Fitting a nanobody to a bacterial DNA-binding prophage protein

The site on this bacterial DNA-binding prophage protein posed a problem of mixed chemistry. Its mostly helical surface put greasy side chains right beside charged ones, so a binder had to cover the former without stripping water from the latter and leaving them unpaired. Every structure and binding verdict here came from computation, with nothing measured.

Target: MGLTKDFRQTVQARAARDPAFRRALFQEAVQTLLQGDIDAGRAAIRDYINATLGFEKLSAALGRPQKSLMRMFGPGGNPTAENLLGVIGVLQVKTGVHLEVRAVADAA

Starting nanobody: QLQLVESGGGLVQAGGSLRLSCTASGSAYNMGWFRQGPGKEREFVAVISKLGSVTYYVDSVKGRFTISRDNAKNTLYLQMNSLKSEDTAVYYCAALDPPDTDKYYWGKGTRVTVSS

Here is the predicted structure of the unmutated complex.
């Protein structure tokens, strides 16, 4: 079906040309992880990687096999905290997005 | 497995508004709306990310339709304004679950008819 592919191609093209869109994608991915939804968070990181530098360039930056990284963020992946956060660190550097954390009270 | 139930369709005059809802049986990842007009293939309308910070619309609905979601209620919305006869279609809710696959779950659809 072309519907899913058309959406991804559109997101990739916009992430390439729109830094604010790129920041929003990354911020949501990390926020999802911090909320404890690890499966959705890993999927969002995968989508961000595919929309930005790709797994080949990520592999080169981390010095890790590309297939190992793809598996980390694919079905059945279970990365260690060290590996997951290491990838997030490199993504900040390579995509030019600096993330900061603020604690806020829940709304009533 | 994940079940999606749409509501809010109906008959409306051109220029009017409708709000569609889709309730999911559990937590979903990205969610979206598709539509199928008479004699046409199903087409993408809009998508919203899990936390709502990223949305995307097909060009023909930009500025007229607003997608949103309420994760506490597992509900997806589509606010449709300035409706045109071209918007006549069955509108389908779609969701990714499990989130690390490329497969959508689909609702049964809700019919929207825009009269001139």
């Amino acid at each position: 079906m072309g519907l899913t592919k058309d959406f991804r191609q559109t997101v990739q093209a916009r992430a390439a040309r729109d830094p604010a869109f790129r920041r929003a994608l990354f911020q949501e991915a990390v926020q999802t992880l911090l909320q404890g939804d690890i499966d959705a968070g890993r999927a969002a990181i995968r989508d961000y990687i595919n929309a930005t530098l790709g797994f080949e360039k990520l592999s080169a930056a981390l010095g890790r096999p590309q297939k190992s990284l793809m598996r980390m963020f694919g079905p059945g992946g279970n990365p260690t905290a060290e590996n997951l956060l290491g990838v997030i660190g490199v993504l900040q550097v390579k995509t030019g997005v600096h993330l900061e954390v603020r604690a806020v009270a829940d709304a009533a | 497995q994940l079940q999606l139930v749409e509501s809010g369709g109906g008959l409306v005059q051109a220029g009017g508004s409708l709000r569609l809802s889709c309730t999911a049986s559990g937590s979903a990842y990205n969610m979206g709306w598709f539509r199928q007009g008479p004699g046409k293939e199903r087409e993408f309308v809009a998508v919203i990310s899990k936390l709502g910070s990223v949305t995307y619309y097909v060009d023909s609905v930009k500025g007229r339709f607003t997608i949103s979601r309420d994760n506490a209620k597992n509900t997806l919305y589509l606010q449709m304004n300035s409706l045109k006869s071209e918007d006549t279609a069955v509108y389908y809710c779609a969701a990714l679950d499990p989130p690390d696959t490329d497969k959508y779950y689909w609702g049964k659809g809700t019919r929207v008819t825009v009269s001139s």

In the starting model, binder residues 49 to 53 gathered around target Glu28, and binder Tyr29 lay against target Ala40, Ala43 and Ala44. The nanobody's framework covered target Leu3 and Phe7, while its Asp102 formed a salt bridge with target Arg8. Each step was made on the running best and compared with it.

Step 1, L51H, ranked worse than the start. Like leucine, histidine packed against target Glu28 and Gln31 and made a backbone hydrogen bond to Glu28, and it added a bond to target Gln35. However, binder Tyr29 and Ser53 lost some of their contacts, which may have outweighed the addition.

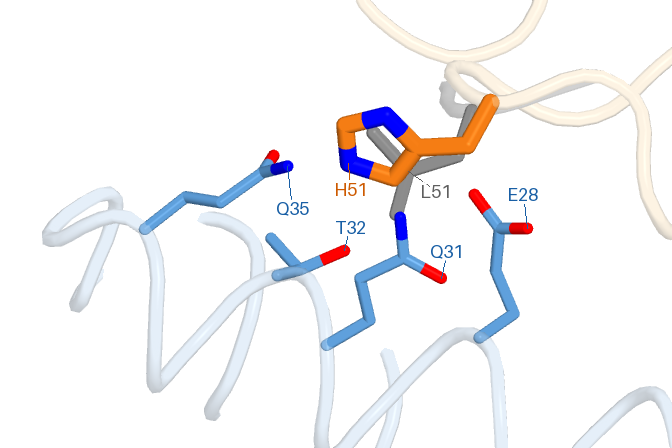
L51H beside target Glu28, Gln31, Thr32 and Gln35, with the old side chain gray, the new one orange and target residues blue. Each close-up shows one of several predicted models, with close polar atoms joined by dashes; only those that persist from model to model count as bonds in the text.

Step 2, S49R/L51Q/D100T, brought a large predicted loss. Binder Ser49 and Leu51 had both held target Glu28, whereas Asp100 had only grazed target Pro75. The mutant could not be placed reliably, so its contacts offered no explanation.

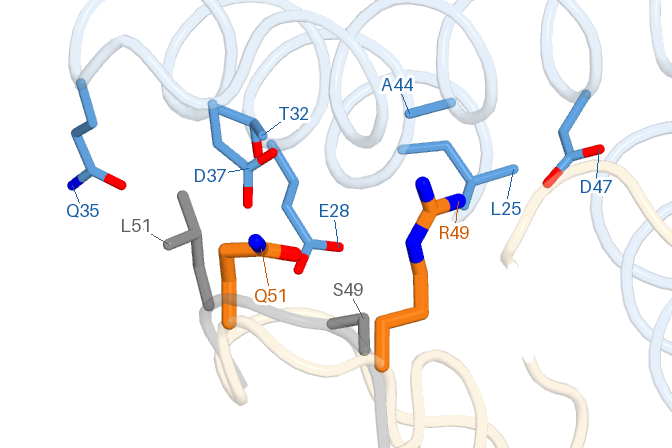
L51Q and S49R among target residues including Leu25, Glu28, Thr32 and Gln35.

Step 3, N30D/S49F, was predicted to bind more weakly. Phenylalanine removed the hydroxyl that had bonded to target Glu28, and aspartate put a negative charge near target Asp47. Either could have hurt, but the modelled complex was too uncertain to tell.

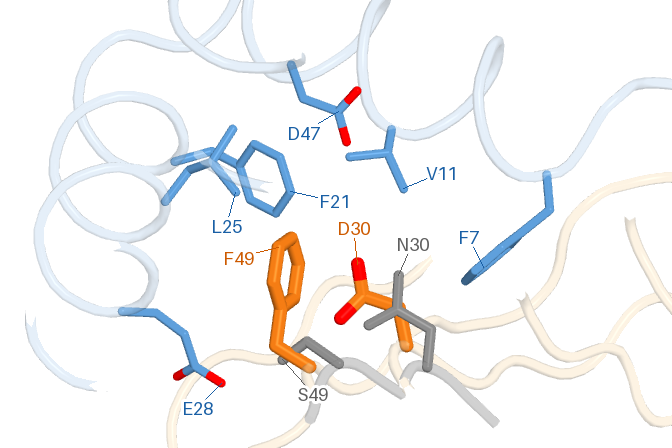
S49F and N30D with target Phe7, Val11, Phe21, Leu25, Glu28 and Asp47.

In step 4, L51N scored below the start, again without a trustworthy binding geometry. A small polar amide was plausibly a poor substitute for the leucine that had rested against target Glu28 and Gln31.

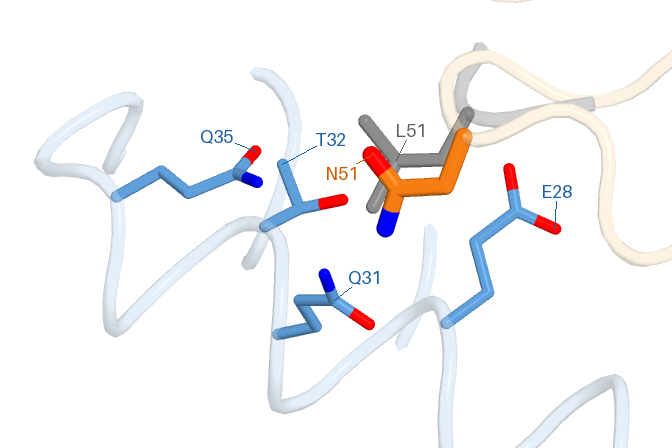
L51N near target Glu28, Gln31, Thr32 and Gln35.

Step 5, D100R, left the ranking about level. Both side chains merely brushed target Pro75, which may explain why a charge reversal was tolerated. Binder Asp102 picked up a salt bridge to target Arg46, but the start remained the running best.

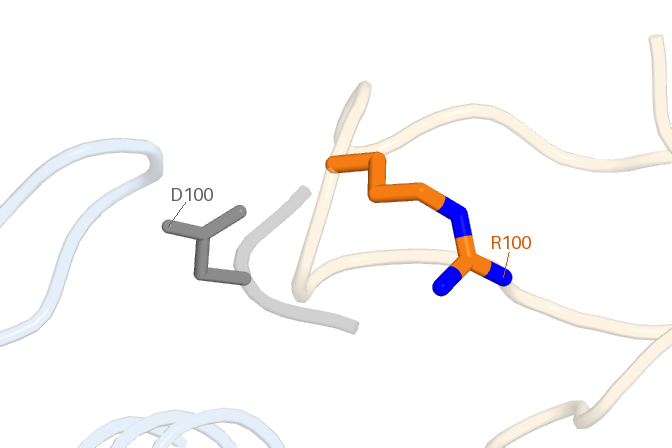
D100R, with the old binder laid onto the new pose and no target residue near enough to draw.

Step 6, K50Y, was predicted to bind more tightly and became the running best. Lysine had formed a salt bridge with target Asp37. Tyrosine hydrogen-bonded to it instead, packed against target Thr32, Asp37 and Ala40, and kept the backbone bond to Glu28. The ring probably helped by covering more surface while still offering the carboxylate a partner. Binder Tyr104 also reached target Leu3.

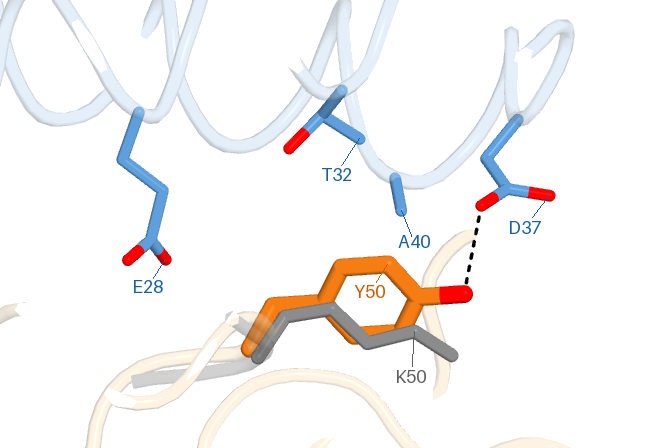
K50Y with target Glu28, Thr32, Asp37 and Ala40.

Step 7, L51Y, ranked far worse. This tyrosine gained hydrogen bonds to target Gln35 and Asp37 but gave up leucine's packing on Gln31. Meanwhile binder Tyr50 came off target Thr32, and Ser53 lost its backbone bond to target Glu28. Together with histidine and asparagine, it suggested that leucine's nonpolar shape mattered more here than extra hydrogen bonds.

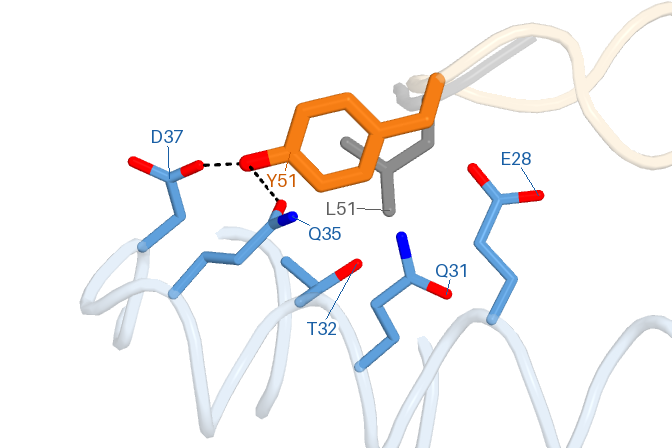
L51Y with target Glu28, Gln31, Thr32, Gln35 and Asp37.

Step 8, T101S, made little predicted difference and was not kept. Threonine's hydrogen bond to target Arg46 disappeared, and serine only skimmed target Arg8. Binder Pro98 also lost its packing on target Asp39 and Ala40, so these contacts seemed dispensable in this design.

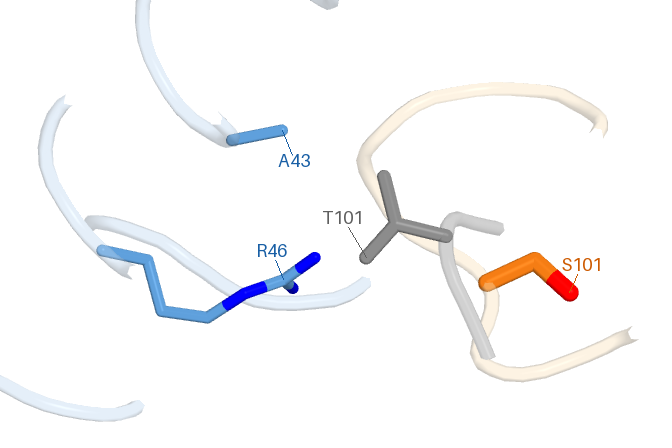
T101S near target Ala43 and Arg46.

Step 9, P99K, gave a predicted gain and was carried forward. Proline had scarcely reached target Asp39, Gly74 and Pro75. Lysine lay against Asp39 and formed a salt bridge with it, as suits a long, positive side chain beside an acid.

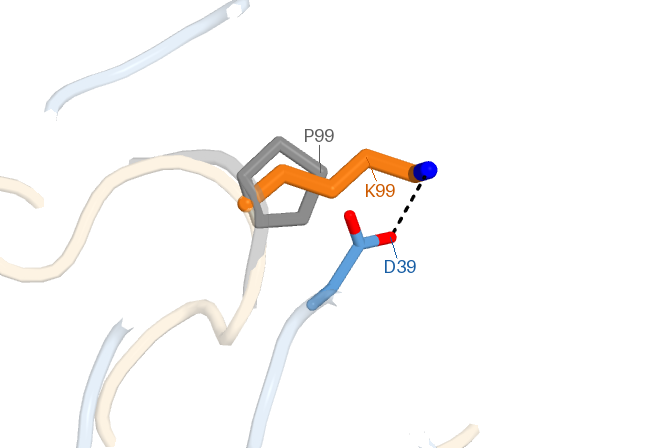
P99K beside target Asp39.

In step 10, K99R ranked about the same, so lysine stayed. Arginine retained the packing on target Asp39 without the salt bridge, hinting that reaching this residue mattered more than a particular ion pair.

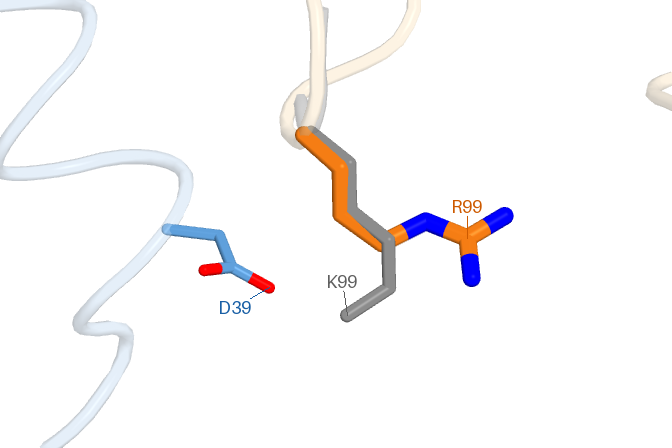
K99R beside target Asp39.

Step 11, Y29E/Y56L, was expected to hurt. Binder Tyr29 had covered target Ala40, Ala43, Ala44 and Asp47, bonding to Asp47 and the Ala44 backbone. Glutamate exchanged all that for a salt bridge to target Arg46. Leucine at 56 kept target Arg14 but traded Thr10 for Phe21, and the whole nanobody shifted. Uncovering the alanines was a likely cost, though neither mutation was tested alone.

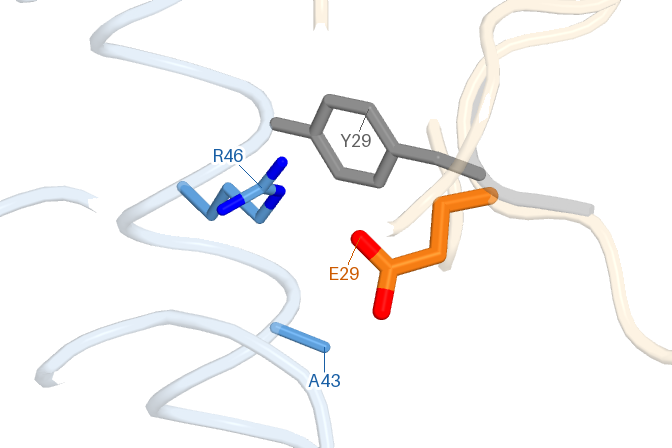
Y29E near target Ala43 and Arg46, with the old binder laid onto the new pose.

Step 12, S49N/V54W/Y56E, scored below the running best. Asparagine still bonded to target Glu28, tryptophan covered target Thr10, Val11 and Phe21 where valine had met Phe21 and Ala24, and glutamate turned tyrosine's packing on target Arg14 into a salt bridge. Yet binder Tyr50 and Ser53 lost their backbone bonds to Glu28, a possible reason for the setback.

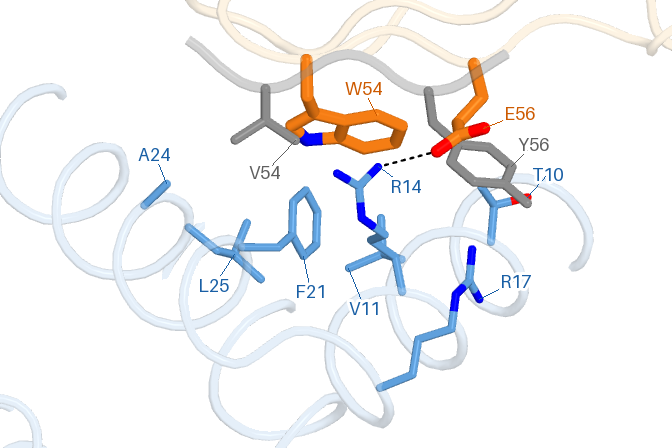
V54W and Y56E with target residues including Thr10, Val11, Arg14 and Phe21.

Step 13, S53Y/K99S, was roughly a tie and was set aside. Serine at 99 surrendered lysine's grip on target Asp39. Tyrosine at 53 lost the side-chain bond to target Glu28 but packed along Gln27, Glu28 and Gln31. A gain and a loss may have cancelled.

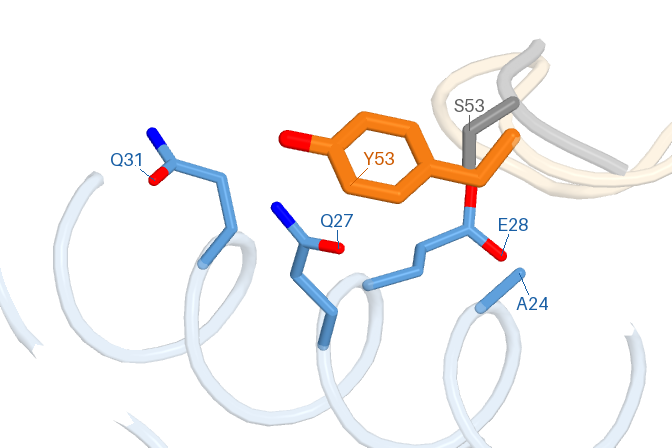
S53Y with target Ala24, Gln27, Glu28 and Gln31.

Step 14, S49Y/D102E/Y104I, was predicted to bind more weakly. Tyrosine at 49 swapped the bond to target Glu28 for packing on Val11 and Leu25. Binder Glu102 preserved the salt bridges to target Arg8 and Arg46, while Ile104 lost the contact with target Thr4. Position 49 was again a suspect, without being isolated.

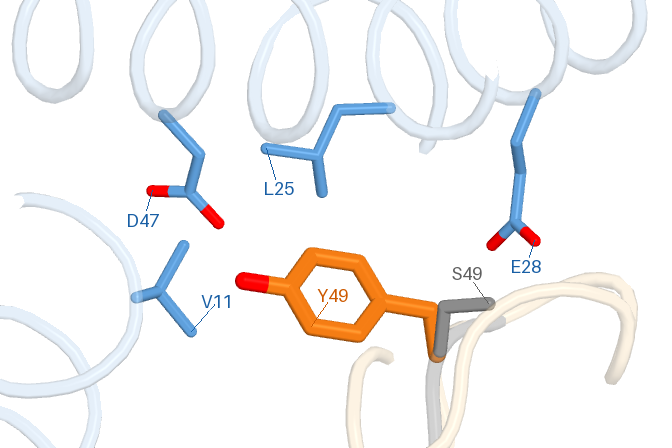
S49Y with target Val11, Leu25, Glu28 and Asp47.

Step 15, T101S/Y104P, ranked better, and both mutations were kept. Serine retained a backbone bond to target Arg8 but lost the bond to Arg46, and proline made no lasting contact where tyrosine had touched target Thr4. The contacts did not explain the gain. The earlier neutral result for T101S pointed toward the proline, although that test preceded P99K.

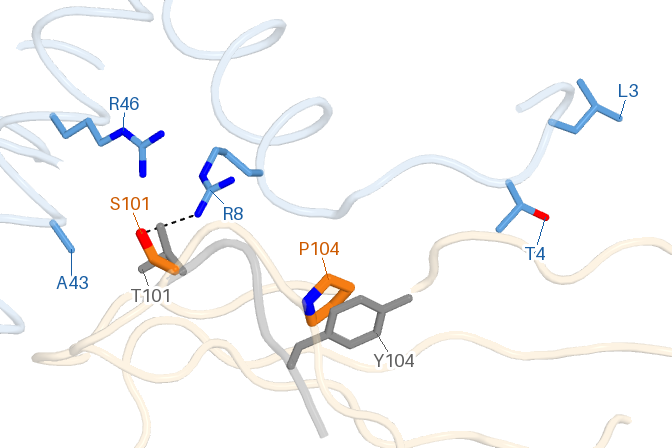
T101S and Y104P with target Leu3, Thr4, Arg8, Ala43 and Arg46.

Step 16, S53A/L96N/P104E, scored above the running best and replaced it. Binder Leu96 had packed on target Phe7, whereas asparagine met target Leu3 and hydrogen-bonded to Thr4. Unlike proline, Glu104 bonded to the backbone of target Leu3 and Thr4 and to the Thr4 side chain. A carboxylate suits such a spot, since backbone amides at the start of a helix lack their usual partners. Binder Ala53 replaced serine's side-chain bond to target Glu28 with packing and kept the backbone bond. The three mutations' contributions could not be separated.

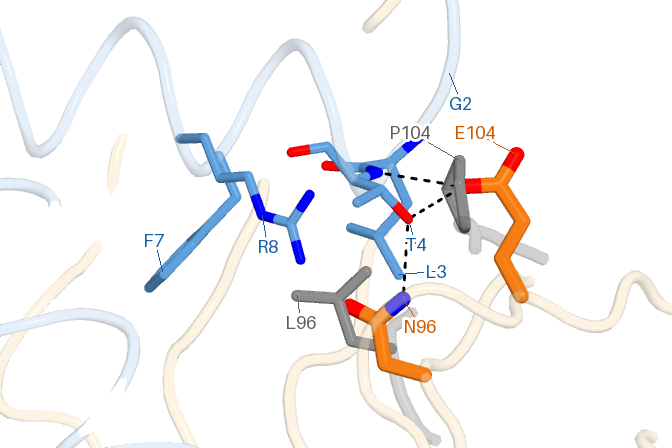
P104E and L96N with target Gly2, Leu3, Thr4, Phe7 and Arg8.

Step 17, S49M, produced a large predicted loss. Serine had touched target Phe7 and bonded to Glu28, while methionine packed on target Leu25 instead. Binder Gly52 and Ala53 also lost their backbone bonds to Glu28. This single mutation suggested that the loop needed a small polar residue here, consistent with the losses in every combination that enlarged it.

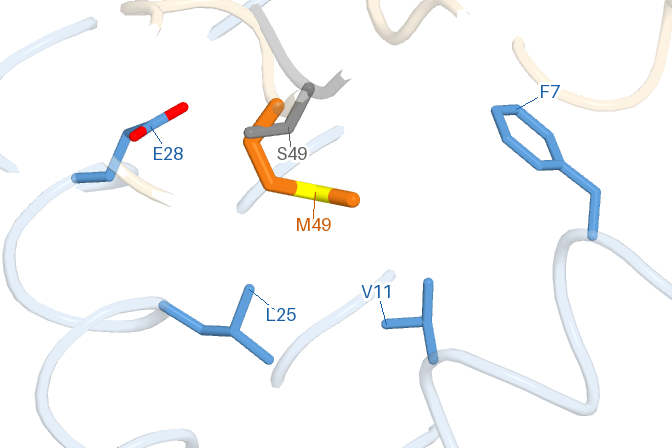
S49M with target Phe7, Val11, Leu25 and Glu28.

Step 18, D100N, left the prediction essentially unchanged and was not adopted. Aspartate and asparagine both rested on target Pro75, and as with arginine, charge seemed unimportant there.

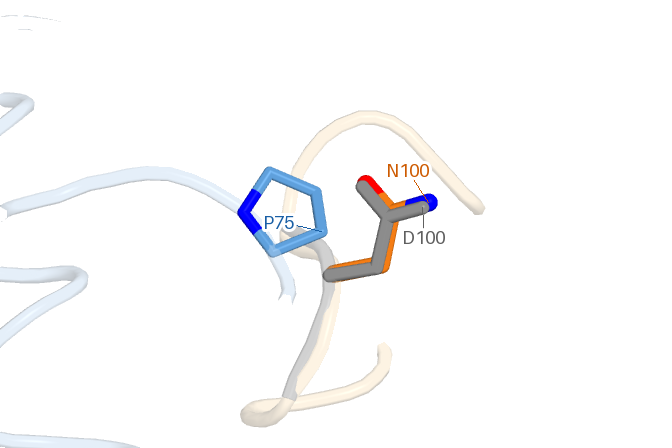
D100N beside target Pro75.

The best design overall came from step 16. It carried K50Y/S53A/L96N/P99K/T101S/Y104E and ranked far better than the start, with a confidently predicted interface.

Final nanobody: QLQLVESGGGLVQAGGSLRLSCTASGSAYNMGWFRQGPGKEREFVAVISYLGAVTYYVDSVKGRFTISRDNAKNTLYLQMNSLKSEDTAVYYCAANDPKDSDKEYWGKGTRVTVSS

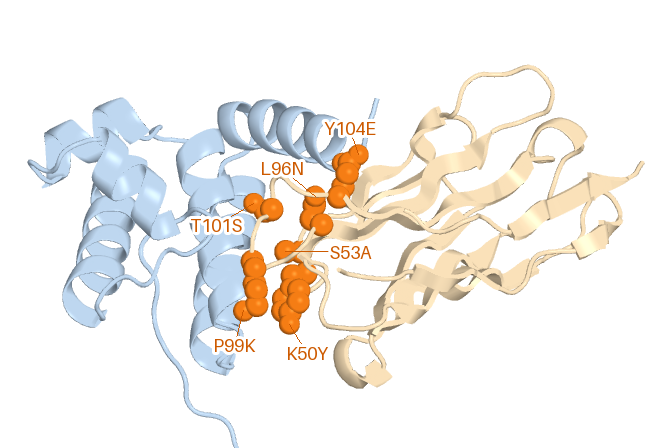
The whole final complex, with the target pale blue, the binder pale orange and side chains that differ from the start as orange spheres.

The predictions favored a binder that cradled target Glu28 with a small Ser49 and backbone bonds from residues 50 to 53. Beside it they preferred aromatic Tyr50 over target Thr32, Asp37 and Ala40, and aliphatic Leu51 along target Gln31 and Gln35. The best design also kept Tyr29 on the target's alanine patch, a long basic residue at 99 against target Asp39, and an acid at 102 paired with target Arg8 and Arg46. Polar Asn96 and Glu104 at the start of the target's first helix were favored as a package with Ala53, while position 100 tolerated negative, neutral and positive side chains. The predictions argued against enlarging Ser49, making Leu51 polar or aromatic, or adding contacts at the expense of the backbone bonds around target Glu28.